The binder covers a largely hydrophobic surface of CheW, a chemotaxis protein from Gammaproteobacteria. This surface spans a proline-rich loop, nearby strands and a short helix, with acidic residues along one edge. All structures and outcomes here are computed predictions, and no binding has been measured.

Target sequence: MNCFRGSCNVTEHDAQQPSLSSAGDGESWIGFTLAGQNYAAPVARVQEVIRPQDIAPVPGAPPAMRGLMNLRGRLLPVLDGRMRLALRGGVSFDDAAVRVLVFDSDGEKTGLLVEAVGELVQIDESAVGQPPAGRATRVHDPVRGVVRNATGFTALLDVTRLCDPVAITGDSLNDAGGPP

Starting binder, 72 residues: QNDLIYIIRQFLEMLERWFRKLEEKRRRRDDDDDDDDDDDEDRRIRRALRNLRRFYESLQQFLRRLESFDNQ

The binder meets the target with two helices: helix 1 includes positions 3 to 25, and helix 2 includes positions 44 to 62. Each candidate is built from the parent, the best design so far, and compared with it.

## Candidate 1

With I7S, F11Y and R47K introduced, the binder's predicted affinity falls. In the parent, I7 lies against target A56 and L75, F11 meets target V58, M65 and L68, and R47 hydrogen-bonds to the backbone of target G170. The candidate cannot be placed reliably, so its contacts are unknown. Bringing hydroxyl groups to a hydrophobic patch is a plausible cost.

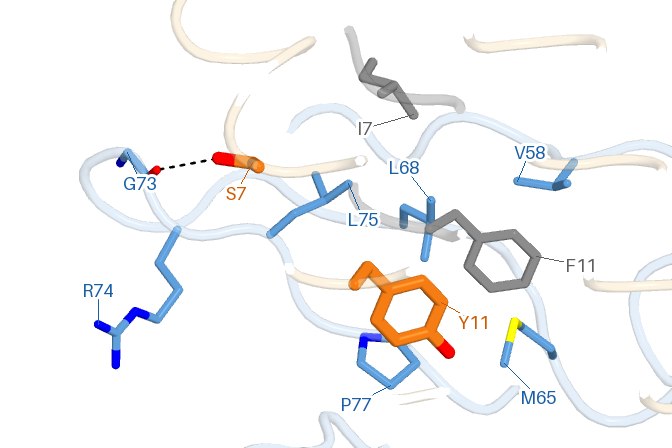
F11Y and I7S near target V58, M65, L68 and L75, with old side chains gray, new ones orange and target residues blue. Each close-up shows one of several predicted models, with close polar atoms joined by dashes; the text counts only contacts that most of the models share.

## Candidate 2

The variant with I7F, K21R and F55Q is predicted to be a much weaker binder than the parent. Again the model finds no dependable placement. The parent's F55 covers target G60, A61 and P62, and glutamine may be a poor substitute for that flat ring. The bulkier position 7, or the altered partner for target E108 at position 21, could also contribute.

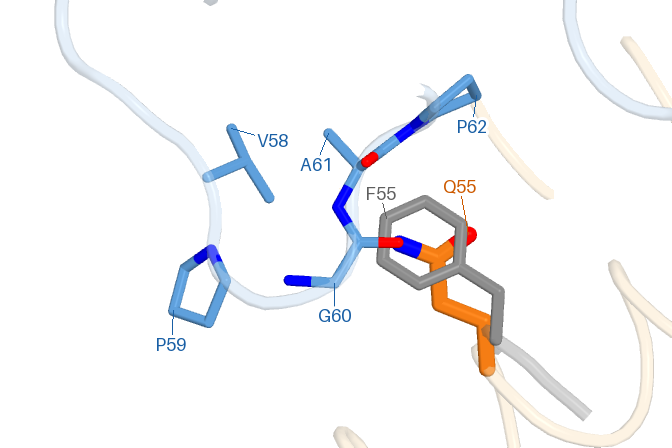
F55Q beside the target loop from V58 to P62.

## Candidate 3

With K25R, F55Y and F62R in place, the binder is predicted to outbind the parent. R25 keeps the salt bridge to target D164. Y55 still covers target G60 to P62 and also reaches L173. Binder R62 rests against target P59, whereas F62 has no stable partner, and binder R44 picks up target V139. Wider coverage may explain the gain, though no change is tested alone. All three are carried forward.

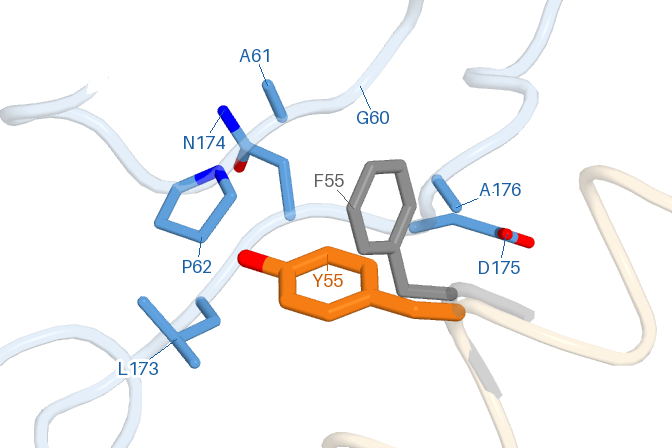
F55Y with target G60, A61, P62 and L173.

## Candidate 4

As a result of I7V and R25Q, predicted affinity is lost. V7 keeps target A56 and adds L68, but neutral Q25 gives up the salt bridge and only grazes target D164 and V166. Binder K21 and N51 also lose hydrogen bonds to the target backbone. The missing charge pair is a likely contributor.

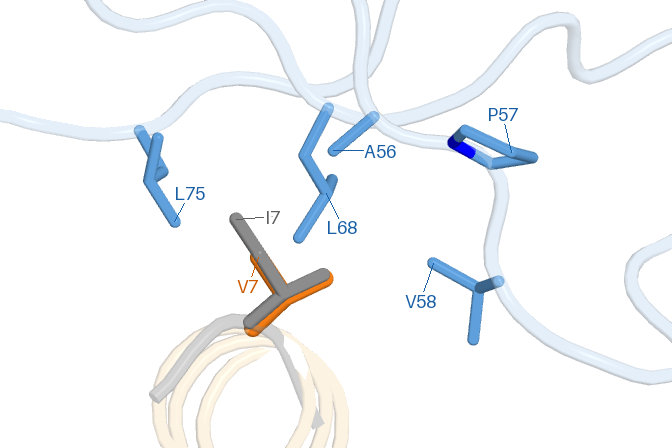
I7V near target A56, L68 and L75.

## Candidate 5

In the model, the R44S and Y55H variant performs on par with the parent, which is retained. Position 44 trades contact with target V139 for a hydrogen bond to H140. H55 hydrogen-bonds to the backbone of target G60 and stays against P62 and L173, suggesting that a smaller, polar ring can serve here.

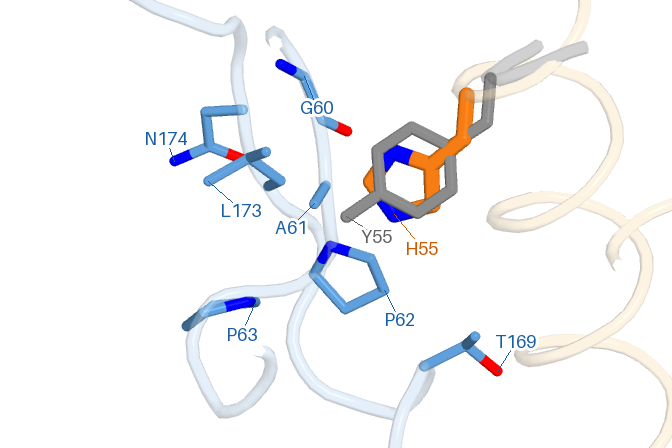
Y55H near target G60, P62 and L173.

## Candidate 6

According to the prediction, the W18L and A48N variant binds far worse than the parent, and its position on the target is uncertain. In the starting design, W18 spans target M65, P165, I168 and T169, while A48 sits against target V166. Leucine probably cannot fill the indole's space, and asparagine may be too large and polar beside the valine.

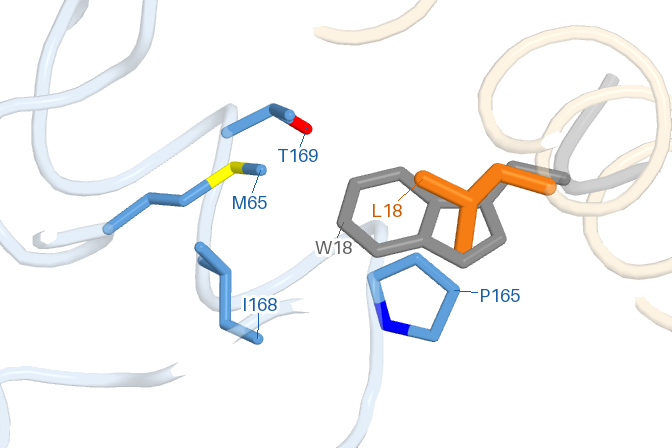
W18L among target M65, P165, I168 and T169.

## Candidate 7

With L4M and M14I introduced, predicted affinity rises. M4 brushes target P57 as well as P59. I14 gives up the methionine's firmer contact with target M65 and P77, only skimming L68, L75 and P77, and binder W18 also loses target M65. These contacts do not explain the gain. Both changes pass into the new parent.

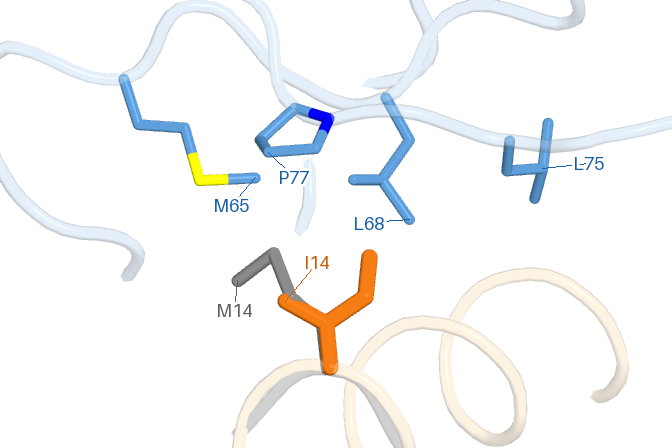
M14I with target M65, L68, L75 and P77.

## Candidate 8

The variant with Y6W, F11V and Y55Q is expected to be much weaker than the parent. W6 and V11 keep their predecessors' partners, although valine offers less surface. Q55 touches only target P62, giving up G60, A61, L173 and a hydrogen bond to the P59 backbone. Binder L59 loses target V58 too. Removing the rings at positions 11 and 55 probably leaves the loop poorly covered.

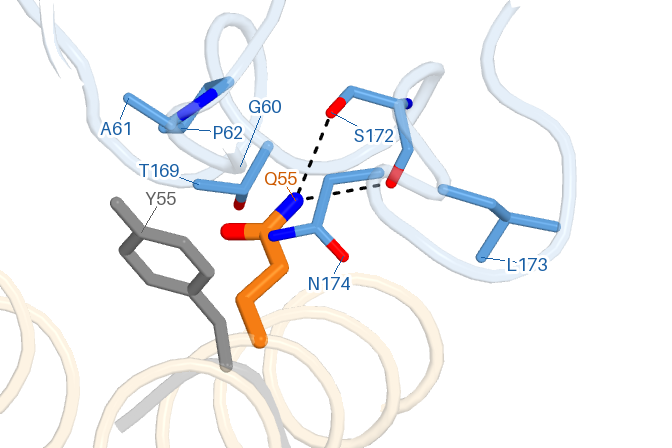
Y55Q near target G60, A61, P62 and L173.

## Candidate 9

With L22H and Y55W in place, the modelled binder falls far short of the parent. W55 extends to target V58 and M65 and hydrogen-bonds to the backbone of P59 and G60. However, H22 loses the leucine's contact with target V166, and binder W18 loses target I168 and T169. Either the polar histidine or a shift forced by the larger ring may loosen the hold on the target helix.

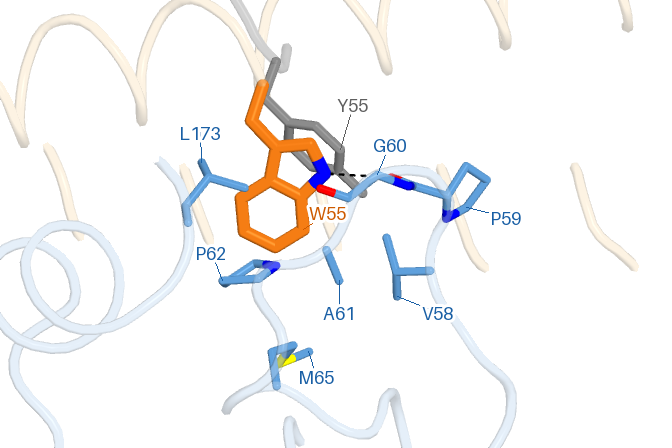
Y55W along target V58 to P62, with M65 and L173.

## Candidate 10

As a result of R17L and K21R, predicted affinity is neither gained nor lost, so the parent stays. L17 loses the arginine's salt bridge to target E108. R21 still pairs with E108, but touches target D106 without the lysine's salt bridge or hydrogen bond. New hydrogen bonds from binder S58 and R62 to the backbone of target G177 and A176 may compensate.

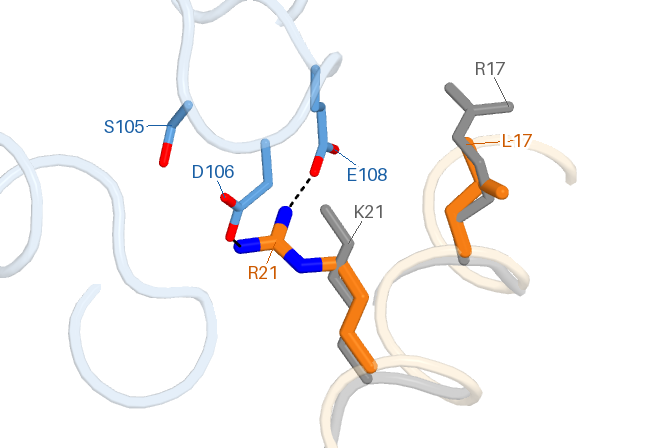
K21R and R17L beside target S105, D106 and E108.

## Candidate 11

The F11W and L52F variant is predicted to perform on par with the parent, and is not kept. W11 meets the same target V58, M65 and L68, and F52 stays against target T169, although binder N51 loses its hydrogen bond there. Both sites seem to accept a larger hydrophobic side chain without clear benefit.

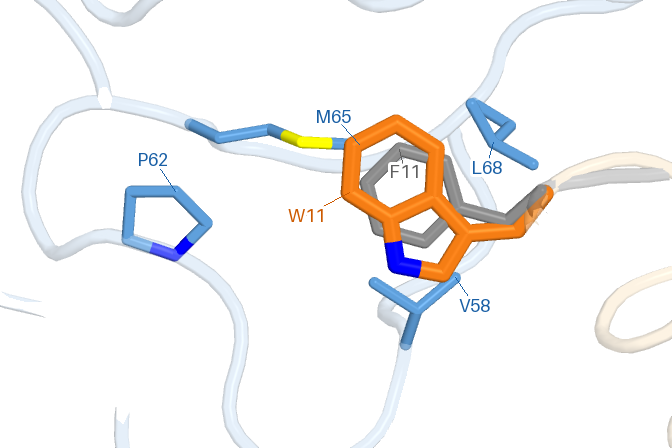
F11W among target V58, P62, M65 and L68.

## Candidate 12

According to the prediction, the K21R and L52I variant binds better than the parent. R21 keeps the salt bridge to target D106 and, though it drops the one to E108, lies along E108 and P165. I52 remains against target T169, which binder Y55 now also reaches. K21R brings no net gain in candidate 10, so the benefit may depend on I52 or on retaining R17. Both changes are carried forward.

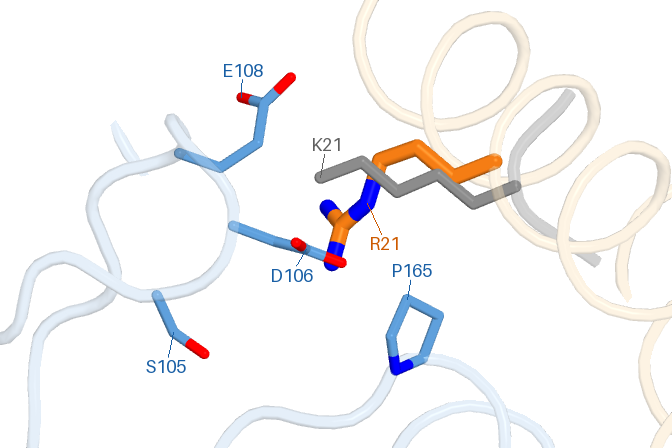
K21R with target D106, E108 and P165.

## Candidate 13

With Q10A and L12R introduced, predicted affinity holds steady and the parent is unchanged. Alanine still reaches target L75, so the glutamine's amide seems dispensable. Position 12 has no lasting target contact as either leucine or arginine.

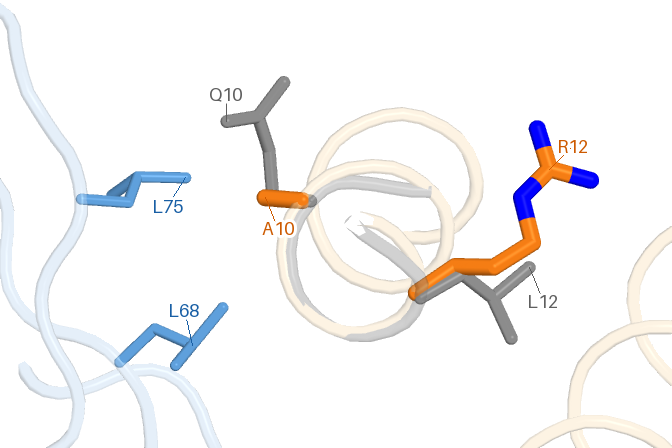
Q10A and L12R, with target L68 and L75.

## Candidate 14

The variant with D3I and R44A is predicted to be neither stronger nor weaker, and is set aside. Position 3 has no stable target partner before or after. R44 only skims target V166, and A44 skims V166 and H140. Both positions appear peripheral.

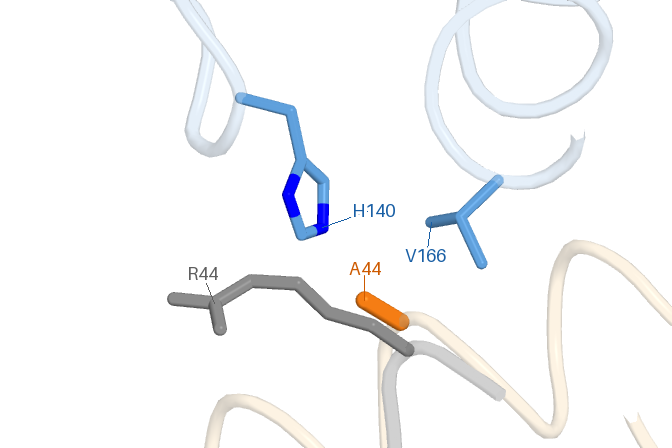
R44A near target H140 and V166.

## Candidate 15

With I14F, W18Y and R47N in place, the binder is expected to underperform the parent by a wide margin. F14 settles against target P77, while Y18 loses P77 but keeps P165, I168 and T169. Binder R21 loses target E108, and position 47 has no steady partner either way. As in candidate 6, replacing tryptophan may leave the site underfilled, though crowding by F14 is also possible.

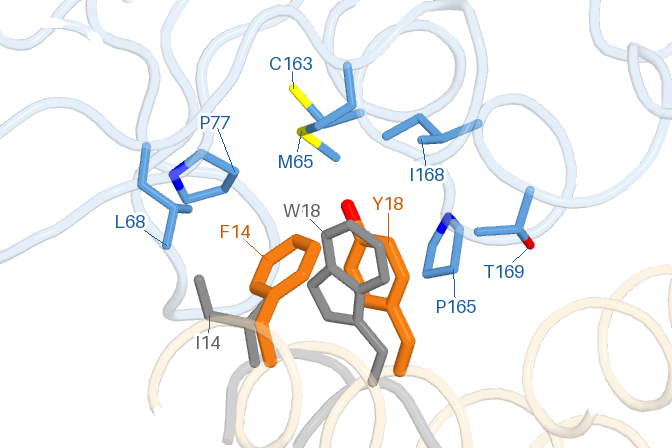
W18Y and I14F near target P77, P165, I168 and T169.

## Candidate 16

As a result of Y6P and F11Y, predicted affinity is lost. P6 gives up the tyrosine's contact with target L75, and proline may distort helix 1. Y11 keeps target V58, M65 and L68 but loses P62. As in candidate 1, its hydroxyl may suit this patch poorly, but neither candidate isolates it.

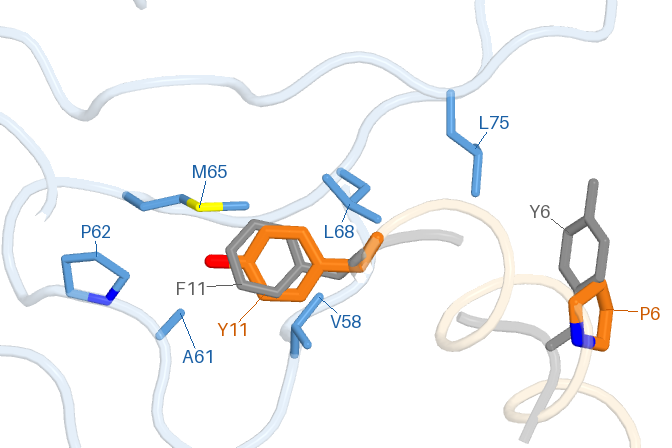
F11Y and Y6P with target V58, P62, M65, L68 and L75.

## The resulting design

Candidate 12 is the best overall, carrying L4M, M14I, K21R, K25R, L52I, F55Y and F62R. It is predicted to bind far better than the starting design, with a confidently modelled interface.

Final sequence: QNDMIYIIRQFLEILERWFRRLEERRRRRDDDDDDDDDDDEDRRIRRALRNIRRYYESLQQRLRRLESFDNQ

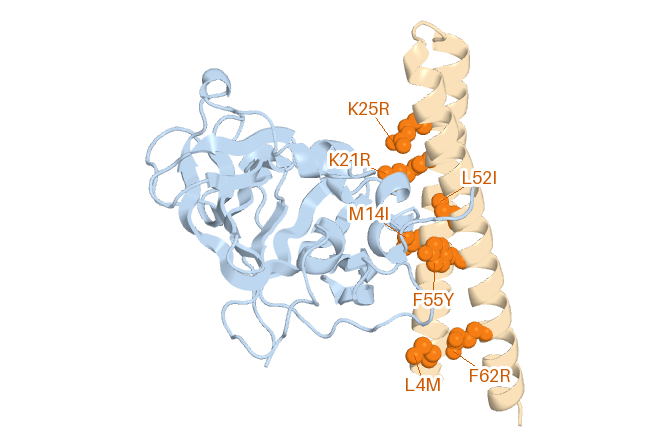
The final complex, with the target pale blue, the binder pale orange and side chains that differ from the start as orange spheres.

## What this target wants

Because the changes come in groups, preferences at single positions are inferences. The predictions favor a hydrophobic face on helix 1: tryptophan at 18 against target P77, P165, I168 and T169, phenylalanine or tryptophan at 11 against target V58, M65 and L68, isoleucine at 7 by target A56, and leucine at 22 by target V166. They also favor positive charges along the acidic edge, with binder R17, R21 and R25 facing target E108, D106 and D164, respectively.

On helix 2, they favor a medium-sized ring at 55, tyrosine or histidine, over target G60 to P62. Binder A48, I52, L59 and R62 complete the cover at target V166, T169, V58 and P59. Binder positions 3, 10, 12 and 44 appear tolerant.

The substitutions to avoid are those seen only in candidates predicted to be weaker, notably smaller residues at 18, tyrosine or valine at 11, glutamine or tryptophan at 55, polar residues at 7, 22 or 48, a neutral residue at 25, and proline at 6.